Student: The target is a dehydrogenase from Bacteroidota. Our starting nanobody sits on a site made of a short helix and the neighbouring strands and loops.

Target: MKKTFLIAALLLFANSITFAQDDLKAVRATLTDYMEGTSKGQIARIKRAFTPNAALYSVNPDGTEKRLPIATYIGYFKEGQARDRKGKIISVDIVNDAAHAKVEIISGNTRFTDYMLLLKLKDGWKIINKSYTRENIN

Starting nanobody: QLQLVESGGGLVQAGGSMRLSCAASGSVSNHFPGWHRQAPGKQRELVAAITYAGTYYDDSVKGRFTISRDNTKNTVYLQMNSLKVEDTAVYYCARVDPRPDFPDYWGQGTQVTVSS

This is the structural model for those sequences.
């Protein structure tokens, strides 16, 4: 009786850990598609990392909001054209089917800090929004 | 270095047409042209762009606005037809470097006012 309940409780707990690791792996894979896709000019990877209605947000020099639709952003990449960019995942936080992540991109003397919002959709984890900033690291 | 000068703005009646021009001084061969607008009390938004994938239009202007370029004149155009009062904004031309570590270039803006 106690052994059977303890075994069932351990199996339920183990399944929860497995789902959490699967989600973390999947979110990191989506972020890697973004980072490597943009670094190597791999258009299909960039497309699958985002939802079709996603946008990139930053602040214009006059302090106003800049919104860049993902379809336009993807259009700036030429298939196969590598860039001097290196990305690193700083943090990922997942609760159920929602996540946020922080990514650092170093390109030349510029550091980009990306804040990602993600959802677990039928076709996987997708970035629905990115806000970002840049700074000179000379 | 690169300077962008917009022209062609002004006052127009609803239903009318207007053509904006953006002349670039300097090399623009690696920059993507675009038009943005900022209505009173609103954020600046992308209206149209030329990219490797072709042309992009915001849904609010699709079928009414056409972006084009004349590479021999380093000039980008925005043809605006069937204008609506909600198209009233300051229009900015832009040139976007495809390398994200390089700055975007902006014009000073031109006012478009659509009267009812």
């Amino acid at each position: 009786m106690k052994k059977t309940f303890l075994i069932a409780a351990l199996l339920l707990f183990a399944n929860s850990i497995t789902f959490a690791q699967d989600d973390l792996k999947a979110v990191r894979a989506t972020l890697t598609d973004y980072m490597e896709g943009t670094s190597k000019g791999q258009i299909a990877r960039i497309k699958r990392a985002f939802t079709p209605n996603a946008a990139l947000y930053s602040v214009n020099p006059d302090g106003t909001e800049k919104r860049l639709p993902i379809a336009t952003y993807i259009g700036y990449f030429k298939e196969g054209q590598a860039r001097d960019r290196k990305g690193k995942i700083i943090s990922v936080d997942i609760v159920n089917d929602a996540a946020h992540a922080k990514v650092e991109i170093i390109s030349g003397n510029t550091r980009f800090t990306d804040y990602m919002l993600l959802l677990k959709l039928k076709d996987g984890w997708k970035i629905i929004n990115k806000s970002y900033t840049r700074e000179n690291i000379n | 270095q690169l300077q962008l000068v917009e022209s062609g703005g002004g006052l127009v009646q609803a239903g009318g047409s207007m053509r904006l021009s953006c002349a670039a001084s300097g090399s623009v061969s690696n920059h993507f042209p675009g038009w943005h607008r900022q209505a009173p009390g609103k954020q600046r938004e992308l209206v149209a762009a030329i990219t490797y994938a072709g042309t992009y239009y915001d849904d609010s202007v699709k079928g009414r606005f056409t972006i084009s370029r004349d590479n021999t004149k380093n000039t980008v155009y925005l043809q605006m037809n069937s204008l609506k009062v909600e198209d009233t904004a300051v229009y900015y031309c832009a040139r976007v470097d495809p390398r994200p570590d390089f700055p975007d270039y902006w014009g000073q803006g031109t006012q478009v006012t659509v009267s009812s």

What holds them together?

Tutor: Every structure and outcome here is computed, and none is measured. With each chain numbered sequentially, not by an antibody scheme, the binder's three CDR loops meet around target Tyr76. CDR3 also reaches target Lys66, Arg83 and Arg134, while the framework touches target Asp62, Pro69 and Thr72.

Student: In CDR3, binder Val96 rests against target Tyr76, and binder Pro98 hydrogen-bonds through its backbone to target Arg83. What does V96I/P98K do?

Tutor: Predicted binding is about the same, so the start remains the working design. Isoleucine keeps the Tyr76 contact, while lysine only grazes Arg83. Both substitutions may be tolerated, or their effects may cancel.

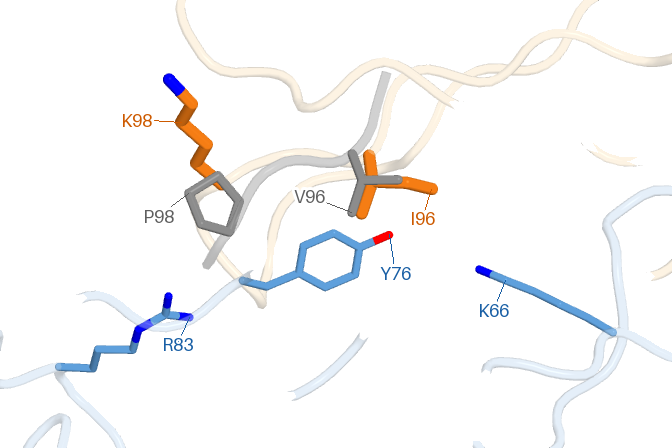
V96I/P98K near Lys66, Tyr76 and Arg83, with old side chains gray, new ones orange and target residues blue. The close-ups each come from a single predicted structure, whose polar contacts are dashed; a bond that most other predictions lack is treated as absent in the text.

Student: Binder Asp104 forms a salt bridge with target Lys66. What about D104I?

Tutor: This variant ranks better and becomes the working design. Isoleucine lies against Lys66, and binder Phe102 gains contacts with target Tyr73, Tyr76 and Phe77. That aromatic packing plausibly outweighs the lost charge pair.

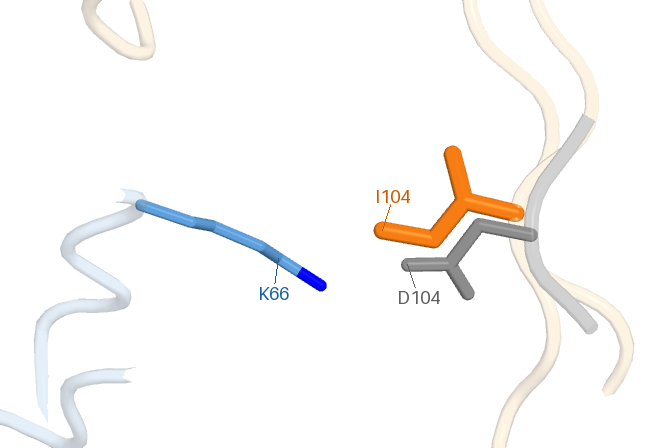
D104I beside target Lys66.

Student: Binder Phe32, in CDR1, leans on target Tyr76. How does F32M fare?

Tutor: It is expected to hurt, so phenylalanine stays. Methionine still touches Tyr76, though a flexible chain may fit less snugly than a ring in this setting.

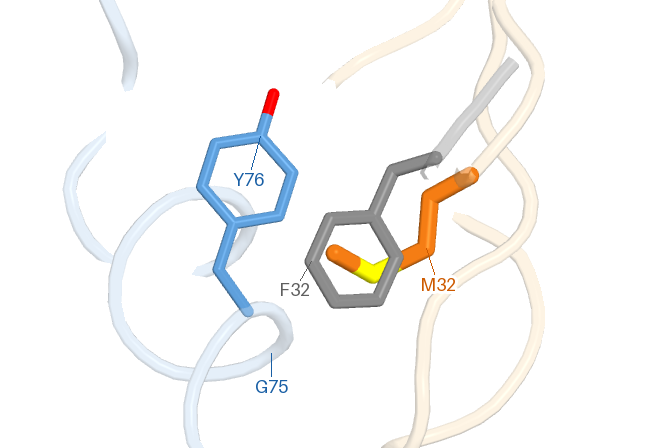
F32M near target Gly75 and Tyr76.

Student: And F32M/A53R/Y56N? Besides Phe32 on target Tyr76, it replaces two CDR2 residues: Ala53, which brushes target Gly75, and Tyr56, which rests on target Pro69.

Tutor: It comes out ahead in the prediction, and all three are carried forward. Met32 keeps Tyr76, Arg53 lies along target Ile74 and Gly75 despite the target's positive Lys47 nearby, and Asn56 skims target Ala71 and Thr72. In the binder framework, Gln38 gains a hydrogen bond to target Thr64, while Gln43 and Arg44 meet target Arg67 and Asn60, respectively. Since F32M alone is unfavorable, the gain probably depends on one or both CDR2 substitutions.

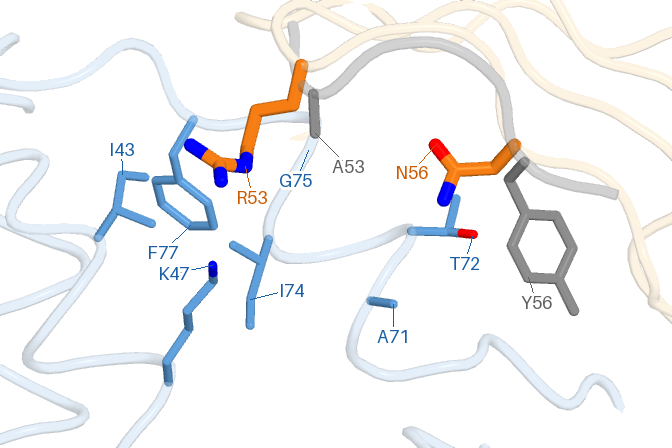
A53R/Y56N near target Lys47, Ala71, Thr72, Ile74 and Gly75.

Student: Binder Pro103 hardly reaches target Arg134. What happens with P103K?

Tutor: Predicted binding is stronger, and Lys103 joins the working design. Its contact with Arg134 is just as marginal, so the contacts do not explain the gain.

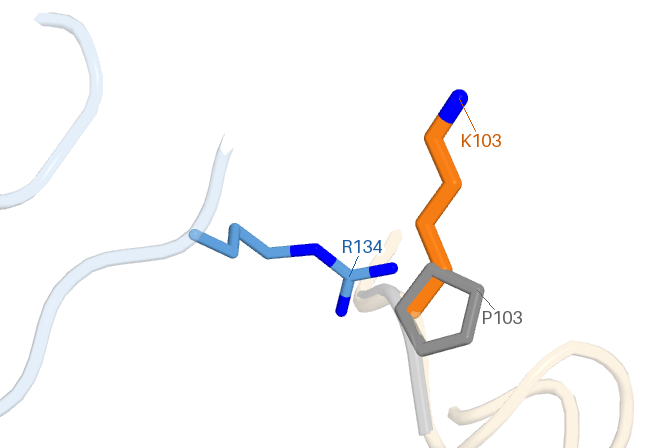
P103K beside target Arg134.

Student: Binder Met32 sits on target Tyr76, Asn56 skims target Ala71 and Thr72, and Ile104 now only brushes target Lys66. What of M32L/N56Y/I104D?

Tutor: It ranks far worse and is dropped. Leu32 keeps Tyr76, Tyr56 regains target Pro69, and Asp104 restores the salt bridge, but the framework contacts with target Asn60, Thr64 and Arg67 disappear. Given D104I, the aspartate is a suspect, although this variant cannot apportion blame.

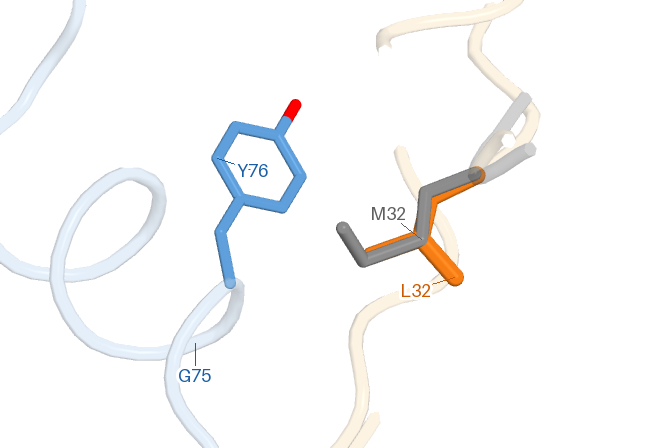
M32L near target Gly75 and Tyr76.

Student: K103D reverses the charge of the binder residue grazing target Arg134. What is the result?

Tutor: It is computed to be strongly unfavorable, so lysine stays. Asp103 forms a salt bridge with Arg134, and binder Ile104 settles against target Lys66, yet the same framework contacts are lost. Drawing CDR3 toward that charge may tilt the framework away.

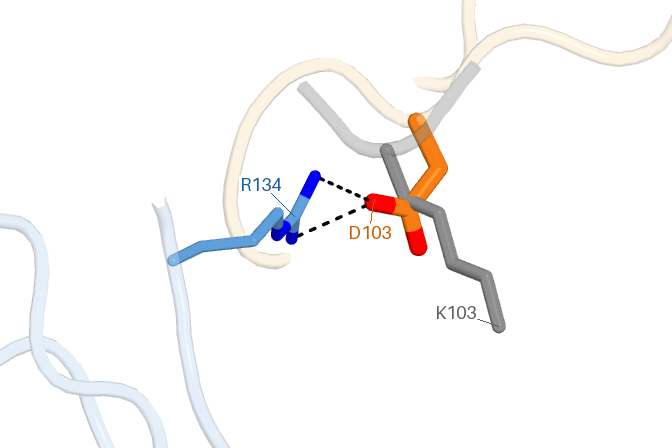
K103D beside target Arg134.

Student: How about I104V, where the binder's isoleucine lightly touches target Lys66?

Tutor: The prediction is essentially unchanged, and Ile104 is retained. Valine makes similarly faint contact, suggesting that either branched, nonpolar side chain serves.

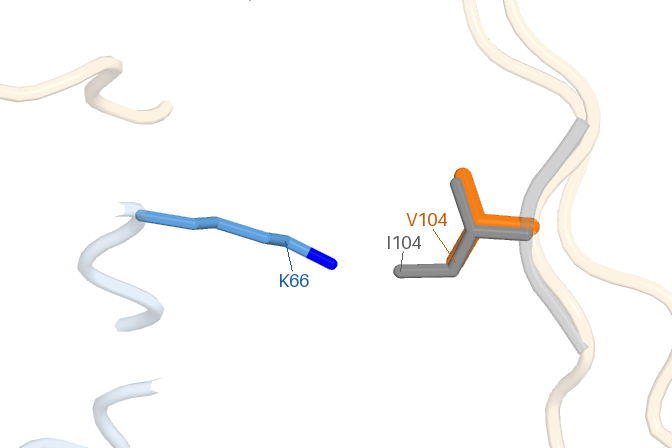
I104V beside target Lys66.

Student: Binder Thr51, in CDR2, nestles against target Gly75 and Tyr76. What does T51H give?

Tutor: Predicted binding is much weaker, so threonine stays. Histidine keeps Gly75 but loses Tyr76. Its ring is probably too bulky so close to the helix.

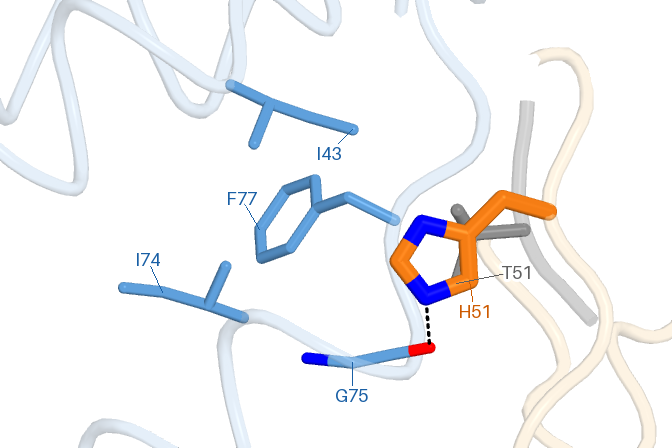
T51H near target Ile43, Ile74, Gly75 and Phe77, with the old binder laid onto the new pose.

Student: Binder Arg53 now lies against target Ile43, Ile74 and Gly75, close to Lys47. And R53K?

Tutor: It ranks about level, leaving arginine in place. Lysine keeps only Gly75 but no longer crowds Lys47, so reduced repulsion might offset reduced packing.

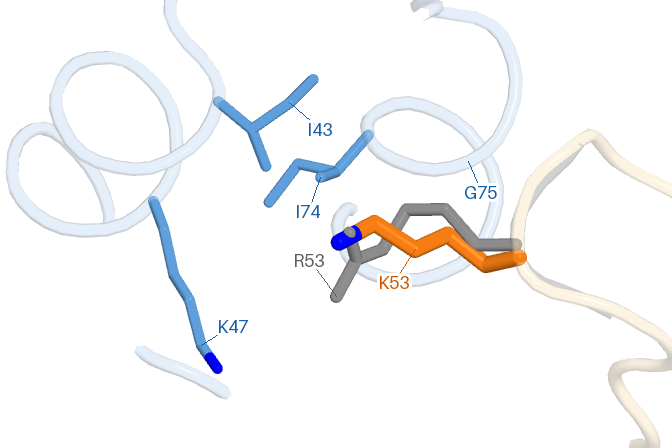
R53K near target Ile43, Lys47, Ile74 and Gly75.

Student: M32G/R53S/N56Y replaces that same arginine, the methionine on target Tyr76, and the asparagine skimming target Ala71 and Thr72. How does it compare?

Tutor: It comes out far behind in the prediction and is discarded. The binder cannot be placed reliably, so there are no new contacts to interpret. Shrinking two side chains that lie on the helix may remove too much support, but no substitution is isolated.

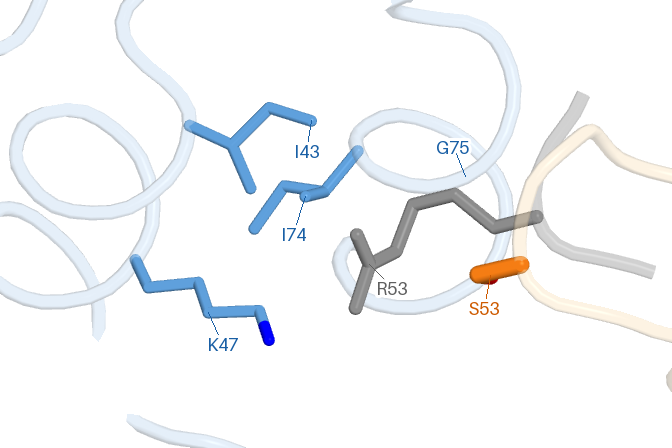
R53S with target Ile43, Lys47, Ile74 and Gly75.

Student: Binder Tyr52 shares a backbone hydrogen bond with target Gly75 and covers Tyr76, Phe77 and Lys78. Binder Pro100 currently has no consistent partner. What about Y52R/P100T?

Tutor: The pair is computed to be favorable and enters the working design. Arg52 preserves the tyrosine's contacts and adds a hydrogen bond to target Gln81, despite approaching target Arg83. Thr100 bonds through its backbone to target Arg134. Binder Thr51 and Arg53 gain hydrogen bonds to the Gly75 backbone, and binder Asp101 gains one to target Ser107. This richer network likely explains the gain, though neither substitution can claim it alone.

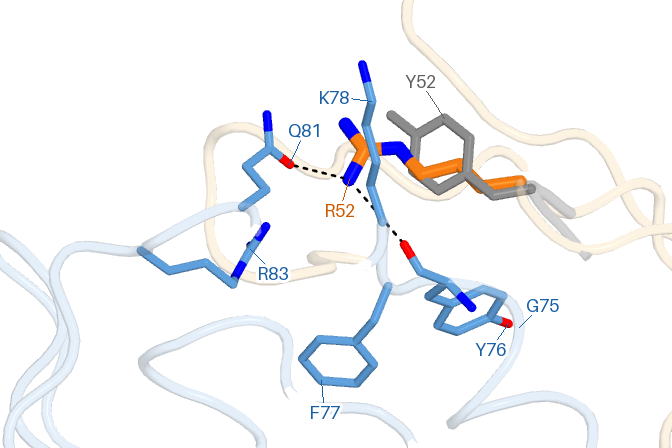
Y52R near target Gly75, Tyr76, Phe77, Lys78, Gln81 and Arg83.

Student: Binder Thr51 holds target Gly75 and Tyr76. Binder Asp101 forms salt bridges with target Arg83 and Arg85, hydrogen-bonds to Ser107 and Arg134, and touches Phe112. What follows from T51R/D101Q?

Tutor: It is expected to hurt greatly and is not kept. No trustworthy pose emerges. Crowding at position 51 would agree with T51H, and neutralizing Asp101 could add to the cost.

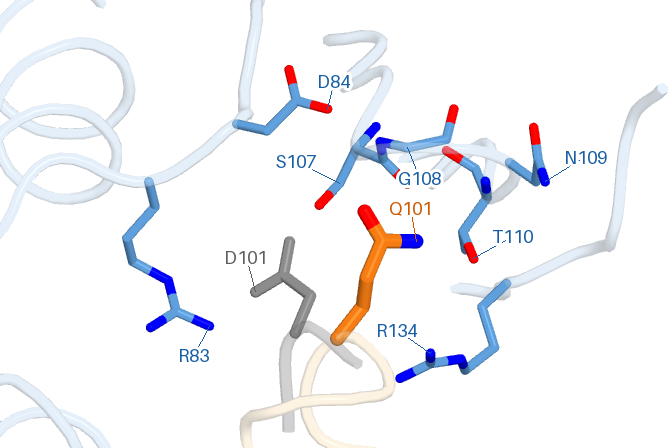
D101Q near target Arg83, Ser107 and Arg134, with the variant laid onto the earlier design's pose.

Student: Binder Arg52 spans target Gly75 through Lys78 and bonds to Gln81. Does R52H matter?

Tutor: Predicted binding hardly moves, and arginine stays. Histidine retains the Gly75 backbone bond and the packing with Tyr76 and Lys78. The Phe77 and Gln81 contacts go, as does binder Arg53's backbone bond. These may be dispensable, or balanced by less repulsion from target Arg83.

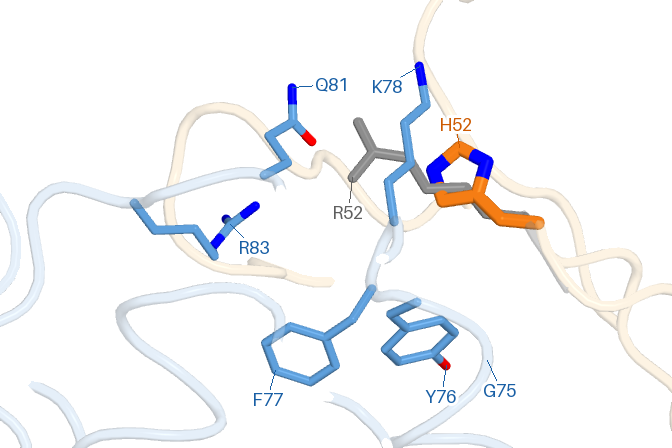
R52H near target Gly75, Tyr76, Lys78 and Gln81.

Student: Consider M32P/R52S/R53G. Binder Met32 touches target Tyr76, and the two arginines cover target Ile43, Ile74 through Lys78, and Gln81.

Tutor: That variant ranks far worse and is set aside. The binder adopts a different pose: Pro32 still meets Tyr76, but Ser52 touches and hydrogen-bonds to Lys78, which Gly53 scarcely reaches. CDR2 seems to lose its hold on Gly75, and proline may also distort CDR1.

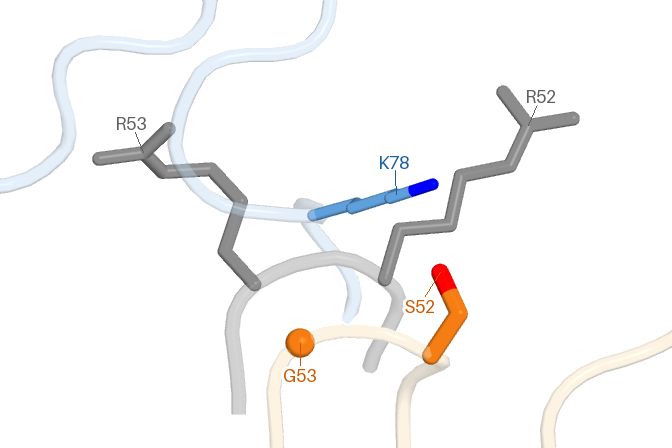
R52S/R53G near target Lys78, with the old binder laid onto the new pose.

Student: And R52S/K103D? Binder Arg52 has those same partners around target Tyr76, and binder Lys103 now rests against target Arg134.

Tutor: Predicted binding is far weaker, so the working design stands. Ser52 hydrogen-bonds to the backbone of target Gly75 and Phe77 but loses the packing. Asp103 pairs with Arg134, while framework contacts with target Asn60, Thr64 and Arg67 vanish. That echoes K103D alone, so serine's share is uncertain.

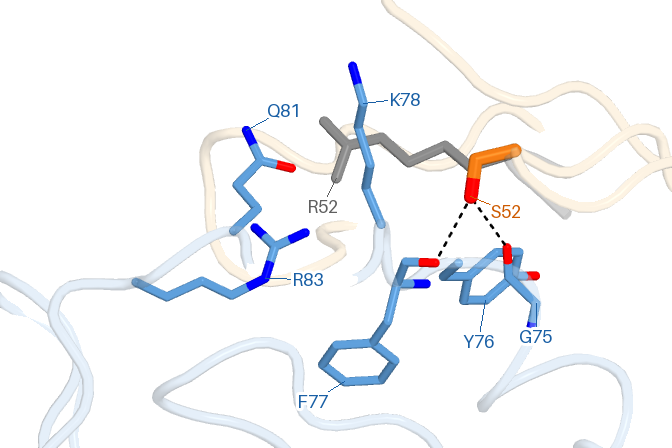
R52S near target Gly75, Tyr76, Phe77 and Lys78.

Student: Which design is best overall?

Tutor: The one carrying F32M/Y52R/A53R/Y56N/P100T/P103K/D104I. It ranks far better than the start, with a confidently predicted interface.

Its sequence: QLQLVESGGGLVQAGGSMRLSCAASGSVSNHMPGWHRQAPGKQRELVAAITRRGTNYDDSVKGRFTISRDNTKNTVYLQMNSLKVEDTAVYYCARVDPRTDFKIYWGQGTQVTVSS

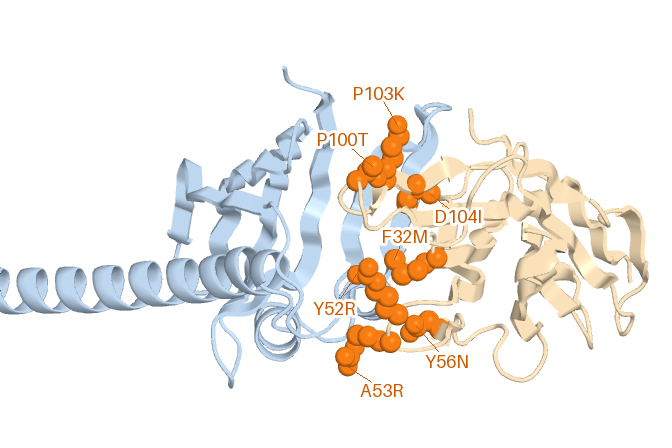
The whole final complex, with the target pale blue, the binder pale orange and side chains that differ from the start as orange spheres.

Student: So what does this target want from a binder?

Tutor: The predictions favor surrounding target Tyr76 with nonpolar side chains, here binder Met32, Val96 and Phe102, while CDR2 hydrogen-bonds to the backbone of target Gly75. On the binder, that suggests a compact threonine at 51, a long or aromatic residue at 52, and arginine or lysine at 53. In CDR3, the best model has Asp101 facing target Arg83 and Arg85, lysine at 103, and isoleucine at 104, where valine does about as well. Binder Gln38, Gln43 and Arg44 extend the interface along target Asn60 to Arg67.

The predictions disfavor bulk at binder position 51, stripping several helix-facing side chains together, and aspartate at 103 or 104, where the variants with a salt bridge rank below their counterparts without one.